Interviewer: How does a nanobody grip a mostly helical site where lysines, arginines and other polar side chains surround a few hydrophobic ones? The target is UPF0223 protein SMU_1141c.

Target sequence: MTKNYAYPLDLSWSTEEITSVLSFLNLVEKAYENRVEAALLLKSYQNYKTIVSSKLQEKQIDRNFERVSGYSTYRAVQAAKAKEKGFISLEN

Starting nanobody: QVQLVESGGGLVQPGGSLRLSCAASGFTFSSYIMNWVRQPPGKGLEWVSGIDSDGSLTTYADSVEGRFTIIRDNDKKMVYLQMTSLKTEDTAVYYCAREPDDDDGLFSENPPVEGQGTQVTVSS

This is the structural model for those sequences.
């Protein structure tokens, strides 16, 4: 599993906050690259939202991440909310 | 009650500039994220830009980044879109749209349109 892009991180975040944001983004990656449990993604998203509480900041990260990775956090979260239980798998 | 009134549109040549204005009333303007969205001819709504409630964070669609600037004035309850280097692809009806600046739920890809919009036509 090799990544050739930089994650859209905020330099003001603590190490713990960065780890939580990366954990969420990694689950979004798994949703596109294989599959991920919807409940796990949603739990990680809830923690992510405590760090990225502003909807505009969230939108900015979503767009920046999609620019570098091709993956949408918006689509991943929406799919997980629609599924509720079980796995989601997304196509770019 | 709630009113968002867009203005400043017009006919402009490619490479030209325009500044759109949005006058807000009927709600607590300083509590809302403000956005510009546009509807090209025969197409659905496309989000263009957003600015948070205190103006400290702005974001842009890839297609307009570097060419458009969103600005707000909370005292006057105004939001603006300064457009430069306009392209024929920018032809659309432009709307301002509001979204509560809270942490409840997922961001909106396209906030609801509440005004009449202002027509921007980029044509040679």
């Amino acid at each position: 599993m090799t990544k050739n892009y930089a994650y859209p991180l905020d330099l003001s975040w603590s190490t713990e906050e960065i780890t939580s944001v990366l954990s969420f983004l990694n689950l979004v990656e798994k949703a596109y690259e294989n599959r991920v449990e919807a409940a796990l993604l949603l739990k990680s998203y809830q923690n992510y939202k405590t760090i990225v509480s502003s909807k505009l900041q969230e939108k900015q990260i979503d767009r920046n991440f999609e620019r570098v990775s091709g993956y949408s956090t918006y689509r991943a979260v929406q799919a997980a909310k629609a599924k509720e239980k079980g796995f989601i798998s997304l196509e770019n | 009650q709630v009113q968002l009134v867009e203005s400043g549109g017009g006919l402009v040549q490619p490479g030209g500039s325009l500044r759109l204005s949005c006058a807000a009333s009927g709600f607590t303007f300083s509590s809302y994220i403000m956005n510009w969205v546009r509807q090209p001819p025969g197409k659905g709504l496309e989000w263009v830009s957003g600015i948070d409630s205190d103006g400290s964070l702005t974001t842009y669609a890839d297609s307009v980044e570097g060419r458009f600037t969103i600005i707000r004035d909370n005292d006057k309850k105004m939001v603006y879109l300064q457009m430069t280097s306009l392209k024929t692809e920018d032809t659309a009806v432009y709307y301002c749209a509001r979204e509560p600046d809270d942490d409840d739920g997922l961001f909106s890809e396209n906030p609801p349109v509440e005004g009449q919009g202002t027509q921007v036509t980029v044509s040679s």

Designer: It can pair charges, form hydrogen bonds or cover nonpolar surface, including the carbon stems of charged side chains. Every structure and binding outcome here is computed, not measured. Numbering runs sequentially along each chain, without an antibody scheme.

Interviewer: What does the nanobody substitution Leu106→Tyr do?

Designer: Predicted binding is essentially unchanged, so the starting design remains the current lead. Leucine touches target Tyr45, Tyr74, Val77 and Gln78, whereas tyrosine rests against target Lys81. New polar contacts elsewhere may offset the lost packing.

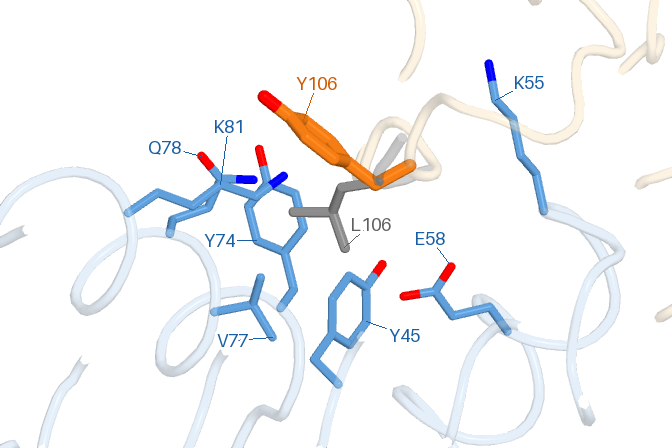
Leu106→Tyr, with the old side chain gray, the new one orange and target residues blue, including Tyr74 and Lys81. Throughout, dashed lines are the polar contacts of just the one model drawn; the text counts only contacts that most of the models share.

Interviewer: And Ile33→Leu?

Designer: It comes out level in the prediction and is not kept. Leucine retains target Leu56 and adds Lys55, but binder Glu109 loses its backbone hydrogen bond to target Lys59.

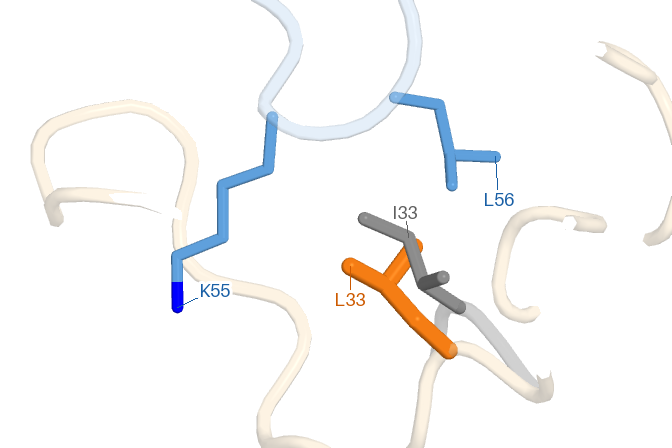
Ile33→Leu beside target Lys55 and Leu56.

Interviewer: What about Leu106→Tyr/Glu109→Tyr?

Designer: That variant falls far behind in the prediction. Neither tyrosine can be placed reliably, so contacts cannot explain it. Since Tyr106 alone is tolerated, suspicion falls on Tyr109 or the combination.

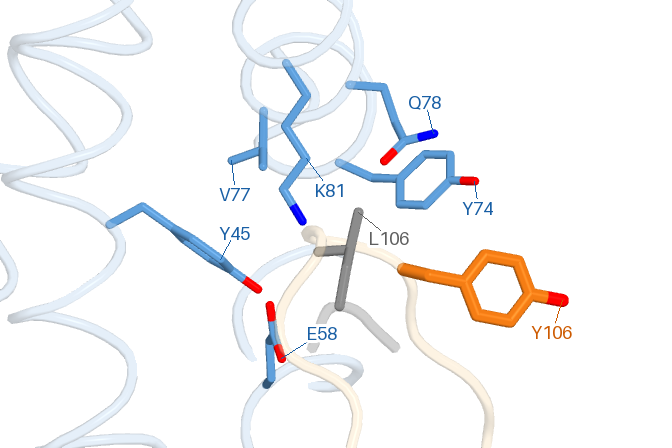
Leu106→Tyr near target Tyr45, Tyr74 and Val77.

Interviewer: How does Thr59→Met/Asp101→Glu fare?

Designer: It is predicted to boost binding greatly and becomes the current lead. Threonine touches target Leu56 and Gln60; the longer methionine also reaches Lys59 and Arg63, plausibly lying along their carbon stems. Binder Glu101 only grazes the target, as the aspartate does, but this pair alone cannot apportion credit.

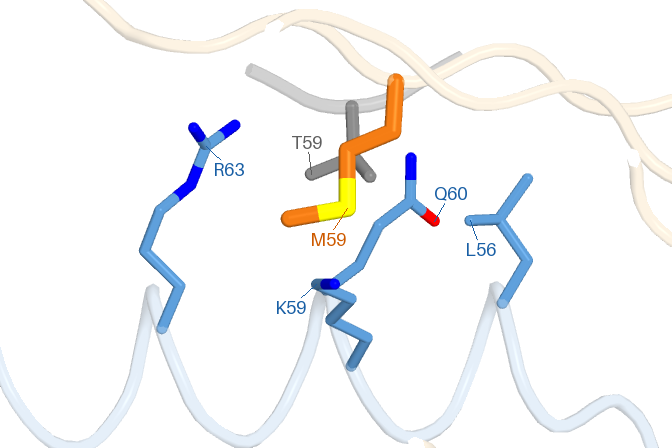
Thr59→Met among target Leu56, Lys59, Gln60 and Arg63.

Interviewer: What happens with Asp103→Glu?

Designer: The prediction hardly moves, and Asp103 stays. Its salt bridge to target Lys55 disappears with glutamate, but binder Asp102 takes up that pairing, suggesting that neighboring acids can cover for one another.

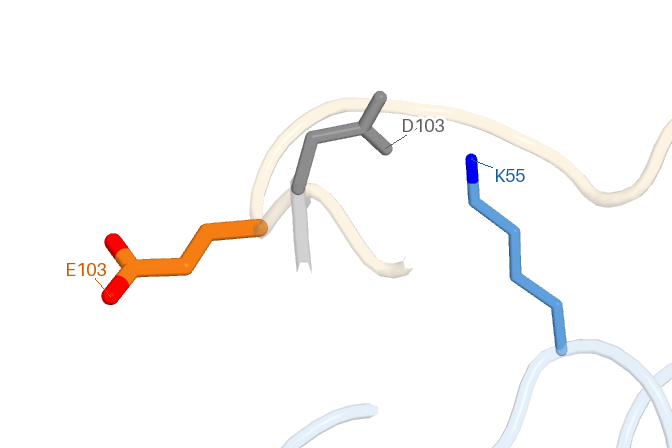
Asp103→Glu with target Lys55.

Interviewer: And Met59→Leu/Glu99→Leu?

Designer: This pair is predicted to diminish binding. Both leucines keep their predecessors' partners, yet backbone hydrogen bonds to target Gln60 and Lys59 vanish elsewhere. Branching at binder position 59 could be responsible, as could removing an acid beside target Lys55.

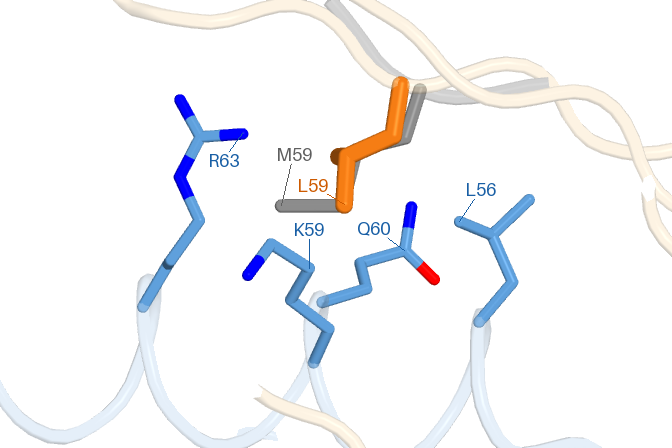
Met59→Leu among target Leu56, Lys59, Gln60 and Arg63.

Interviewer: What does Phe107→Asn do?

Designer: Predicted binding drops sharply. The phenyl ring lies against target Lys55, Glu58, Lys59, Asp62 and Tyr74, while asparagine merely brushes the lysines and tyrosine. Despite its charged lining, this spot seems to need a broad nonpolar surface.

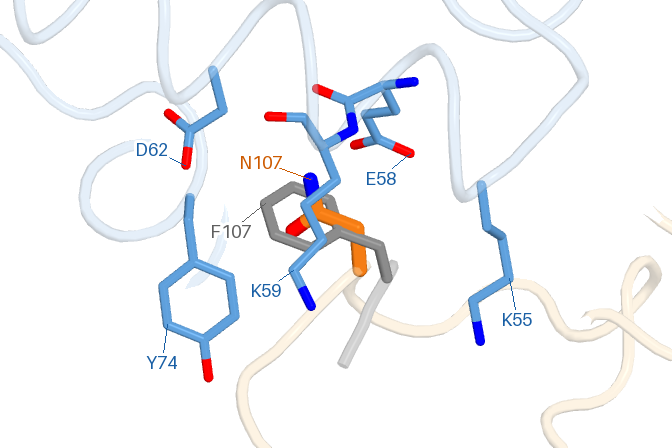
Phe107→Asn amid target Lys55, Glu58, Lys59, Asp62 and Tyr74.

Interviewer: How about Asp52→Lys/Leu106→Met?

Designer: It comes out ahead in the prediction, and both substitutions carry forward. Binder position 52 scarcely meets target Ser54 and Leu56 either way. Methionine keeps target Tyr45, Tyr74 and Val77 but loses Gln78, while binder Glu101 gains a backbone-to-backbone hydrogen bond with target Lys55. A flexible methionine may let the loop settle, though neither substitution is isolated.

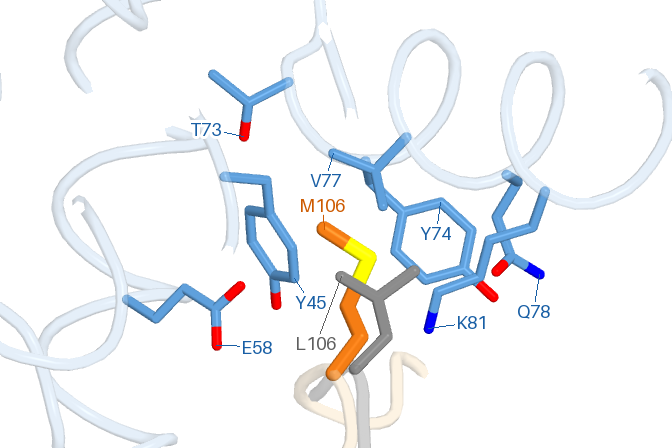
Leu106→Met near target Tyr45, Tyr74, Val77 and Gln78.

Interviewer: And Glu109→Phe?

Designer: It boosts predicted binding, giving a new current lead. Both residues make a backbone hydrogen bond to target Lys59 and touch Tyr74, and binder Met106 now reaches target Gln78. A phenyl ring probably suits the tyrosine's surface better than a carboxylate does.

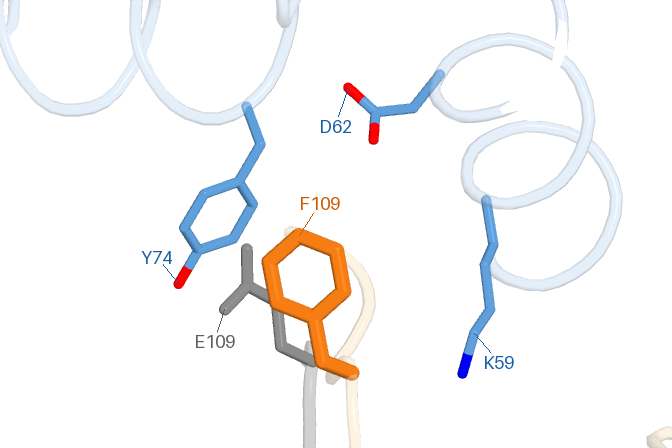
Glu109→Phe beside target Lys59, Asp62 and Tyr74.

Interviewer: What comes of Leu57→Tyr?

Designer: The variant comes out behind in the prediction, so leucine stays. Either side chain touches target Leu56 and Gln57. The larger ring finds no new partner, but the contacts do not explain the decline.

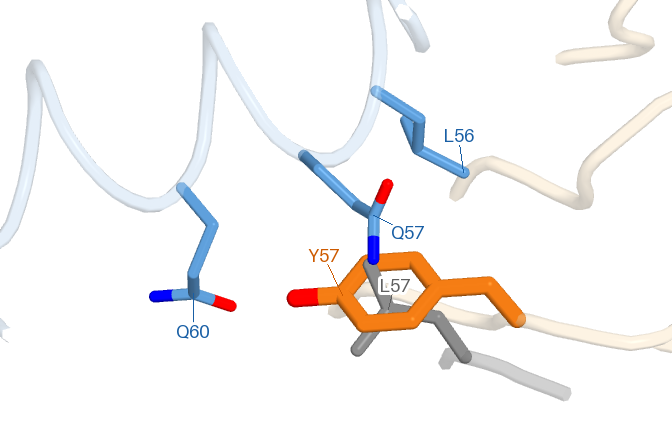
Leu57→Tyr beside target Leu56, Gln57 and Gln60.

Interviewer: And Ile33→Thr/Phe107→Tyr?

Designer: Together they diminish predicted binding. Tyrosine preserves the ring's contacts and adds a hydrogen bond to target Asp62, while threonine gives up isoleucine's packing against target Lys55 and Leu56. That loss, or the cost of stripping water from the tyrosine hydroxyl, may outweigh the new bond.

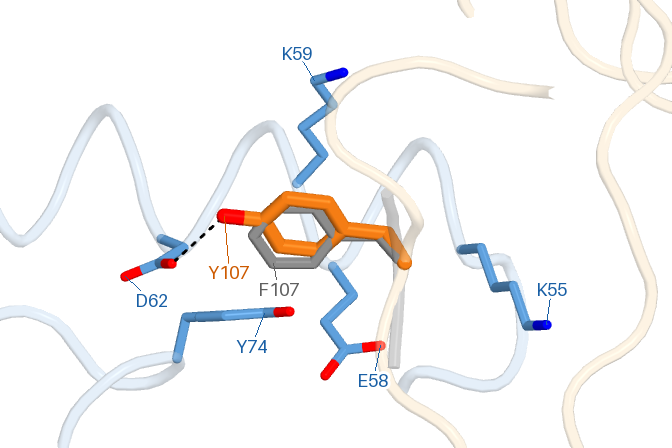
Phe107→Tyr with target Lys55, Lys59, Asp62 and Tyr74.

Interviewer: What about Asp102→Asn?

Designer: The prediction puts it ahead, and it becomes the current lead. Asparagine still touches target Ser53 and now hydrogen-bonds to its backbone. An amide can donate a hydrogen bond where a carboxylate cannot, which likely explains the gain despite a lost salt bridge between binder Asp62 and target Arg63.

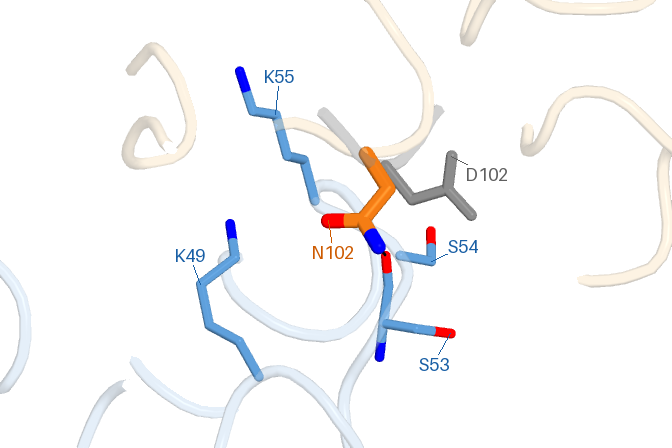
Asp102→Asn near target Lys49, Ser53, Ser54 and Lys55.

Interviewer: How does Lys52→Phe/Met106→Tyr fare?

Designer: It is predicted to diminish binding severely. In the current lead, Lys52 touches target Ser54, while Met106 meets target Tyr74 and Val77 and makes a backbone hydrogen bond to Lys55. Neither replacement has a dependable modelled position, so crowding by the rings is only a guess.

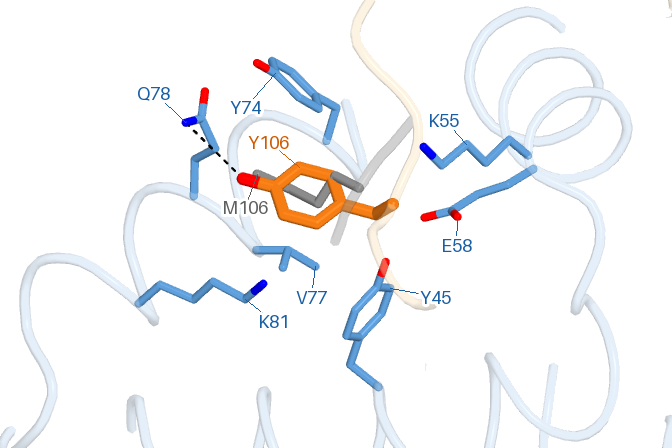
Met106→Tyr near target Lys55, Tyr74 and Val77.

Interviewer: And Met59→Thr?

Designer: This reversion lands far behind in the prediction. Threonine holds only target Leu56, giving up Lys59, Gln60 and Arg63, and hydrogen bonds from binder Asn102 and Asp103 also disappear. As a lone substitution, it shows that methionine matters here, probably through its reach.

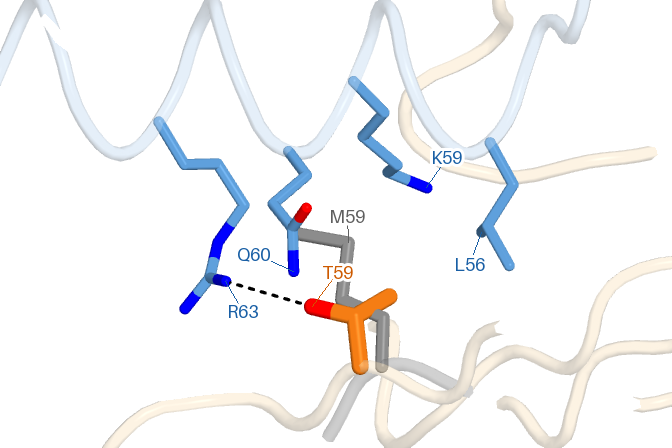
Met59→Thr among target Leu56, Lys59, Gln60 and Arg63.

Interviewer: What does Glu101→Gln/Phe107→Tyr do?

Designer: Modelled binding suffers a large decline. Glutamine loses glutamate's hydrogen bond to target Ser54 and its backbone pairing with Lys55, and binder Asn102 lets go of target Ser53. Tyrosine again bonds to target Asp62. Both variants carrying Tyr107 trail, but each has a second substitution that could be responsible.

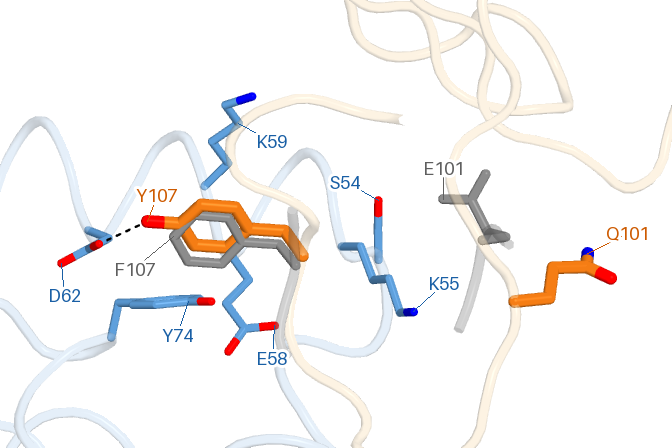
Glu101→Gln/Phe107→Tyr with target Ser54, Lys55, Asp62 and Tyr74.

Interviewer: How about Leu57→Ile/Met106→Phe?

Designer: It comes out far behind in the prediction. Isoleucine keeps target Leu56 and Gln57, and phenylalanine adds target Tyr45, Gln78 and Lys81. However, hydrogen bonds from the binder's loop to target Lys49, Ser53 and Lys55 are lost. The ring may gain packing by displacing that loop, although isoleucine could contribute to the decline.

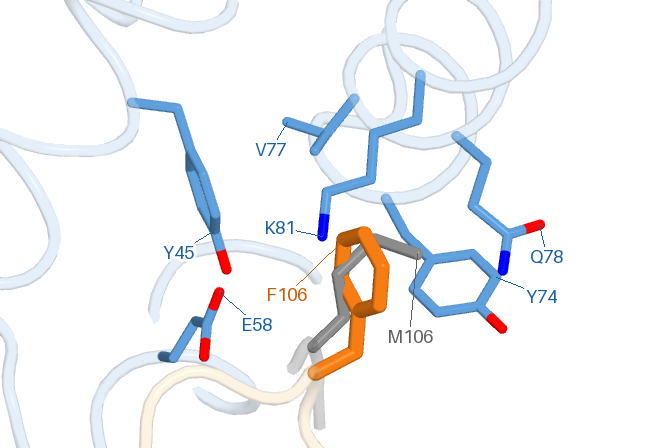
Met106→Phe near target Tyr45, Tyr74, Val77, Gln78 and Lys81.

Interviewer: And Glu101→Asp/Phe109→Glu?

Designer: Predicted binding diminishes greatly. The shorter aspartate still bonds to target Ser54 but loses the backbone pairing with Lys55, and its neighbors lose bonds to target Ser53 and Lys49. Binder Glu109 keeps the ring's partners but undoes an earlier gain, so both reversions may contribute.

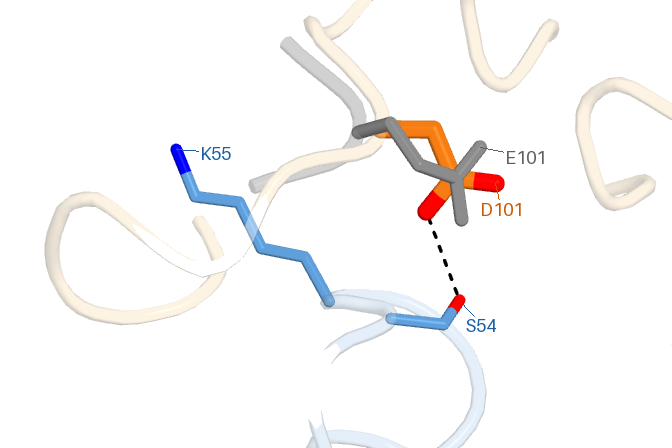
Glu101→Asp beside target Ser54 and Lys55.

Interviewer: Which design is best overall?

Designer: The one carrying Asp52→Lys/Thr59→Met/Asp101→Glu/Asp102→Asn/Leu106→Met/Glu109→Phe. It comes out far ahead of the start in the prediction, with a confidently modelled interface.

Final nanobody: QVQLVESGGGLVQPGGSLRLSCAASGFTFSSYIMNWVRQPPGKGLEWVSGIKSDGSLTMYADSVEGRFTIIRDNDKKMVYLQMTSLKTEDTAVYYCAREPENDDGMFSFNPPVEGQGTQVTVSS

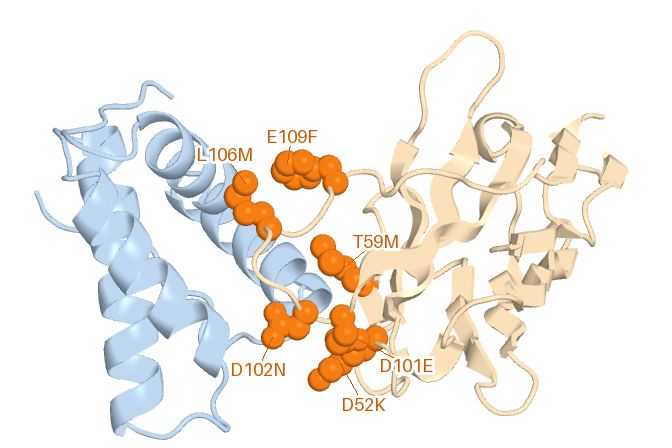
The final complex, with the target pale blue, the binder pale orange and side chains that differ from the start as orange spheres.

Interviewer: So what does this target want from a binder?

Designer: The predictions favor nonpolar cover for its helices: a long methionine at binder position 59 across target Leu56, Lys59, Gln60 and Arg63, and phenylalanines at binder positions 107 and 109 against target Tyr74. They also favor a loop that hydrogen-bonds to target Lys49, Ser53, Ser54 and Lys55, with an amide at binder position 102. Binder Glu101, Met106 and Lys52 belong to the best design, though their support comes only from paired substitutions.

On the binder, the predictions argue against small polar residues at 59 or 107 and tyrosine at 57. Aromatics at 106 give no predicted gain in any variant, and extra packing there appears a poor trade when the loop's hydrogen bonds are lost.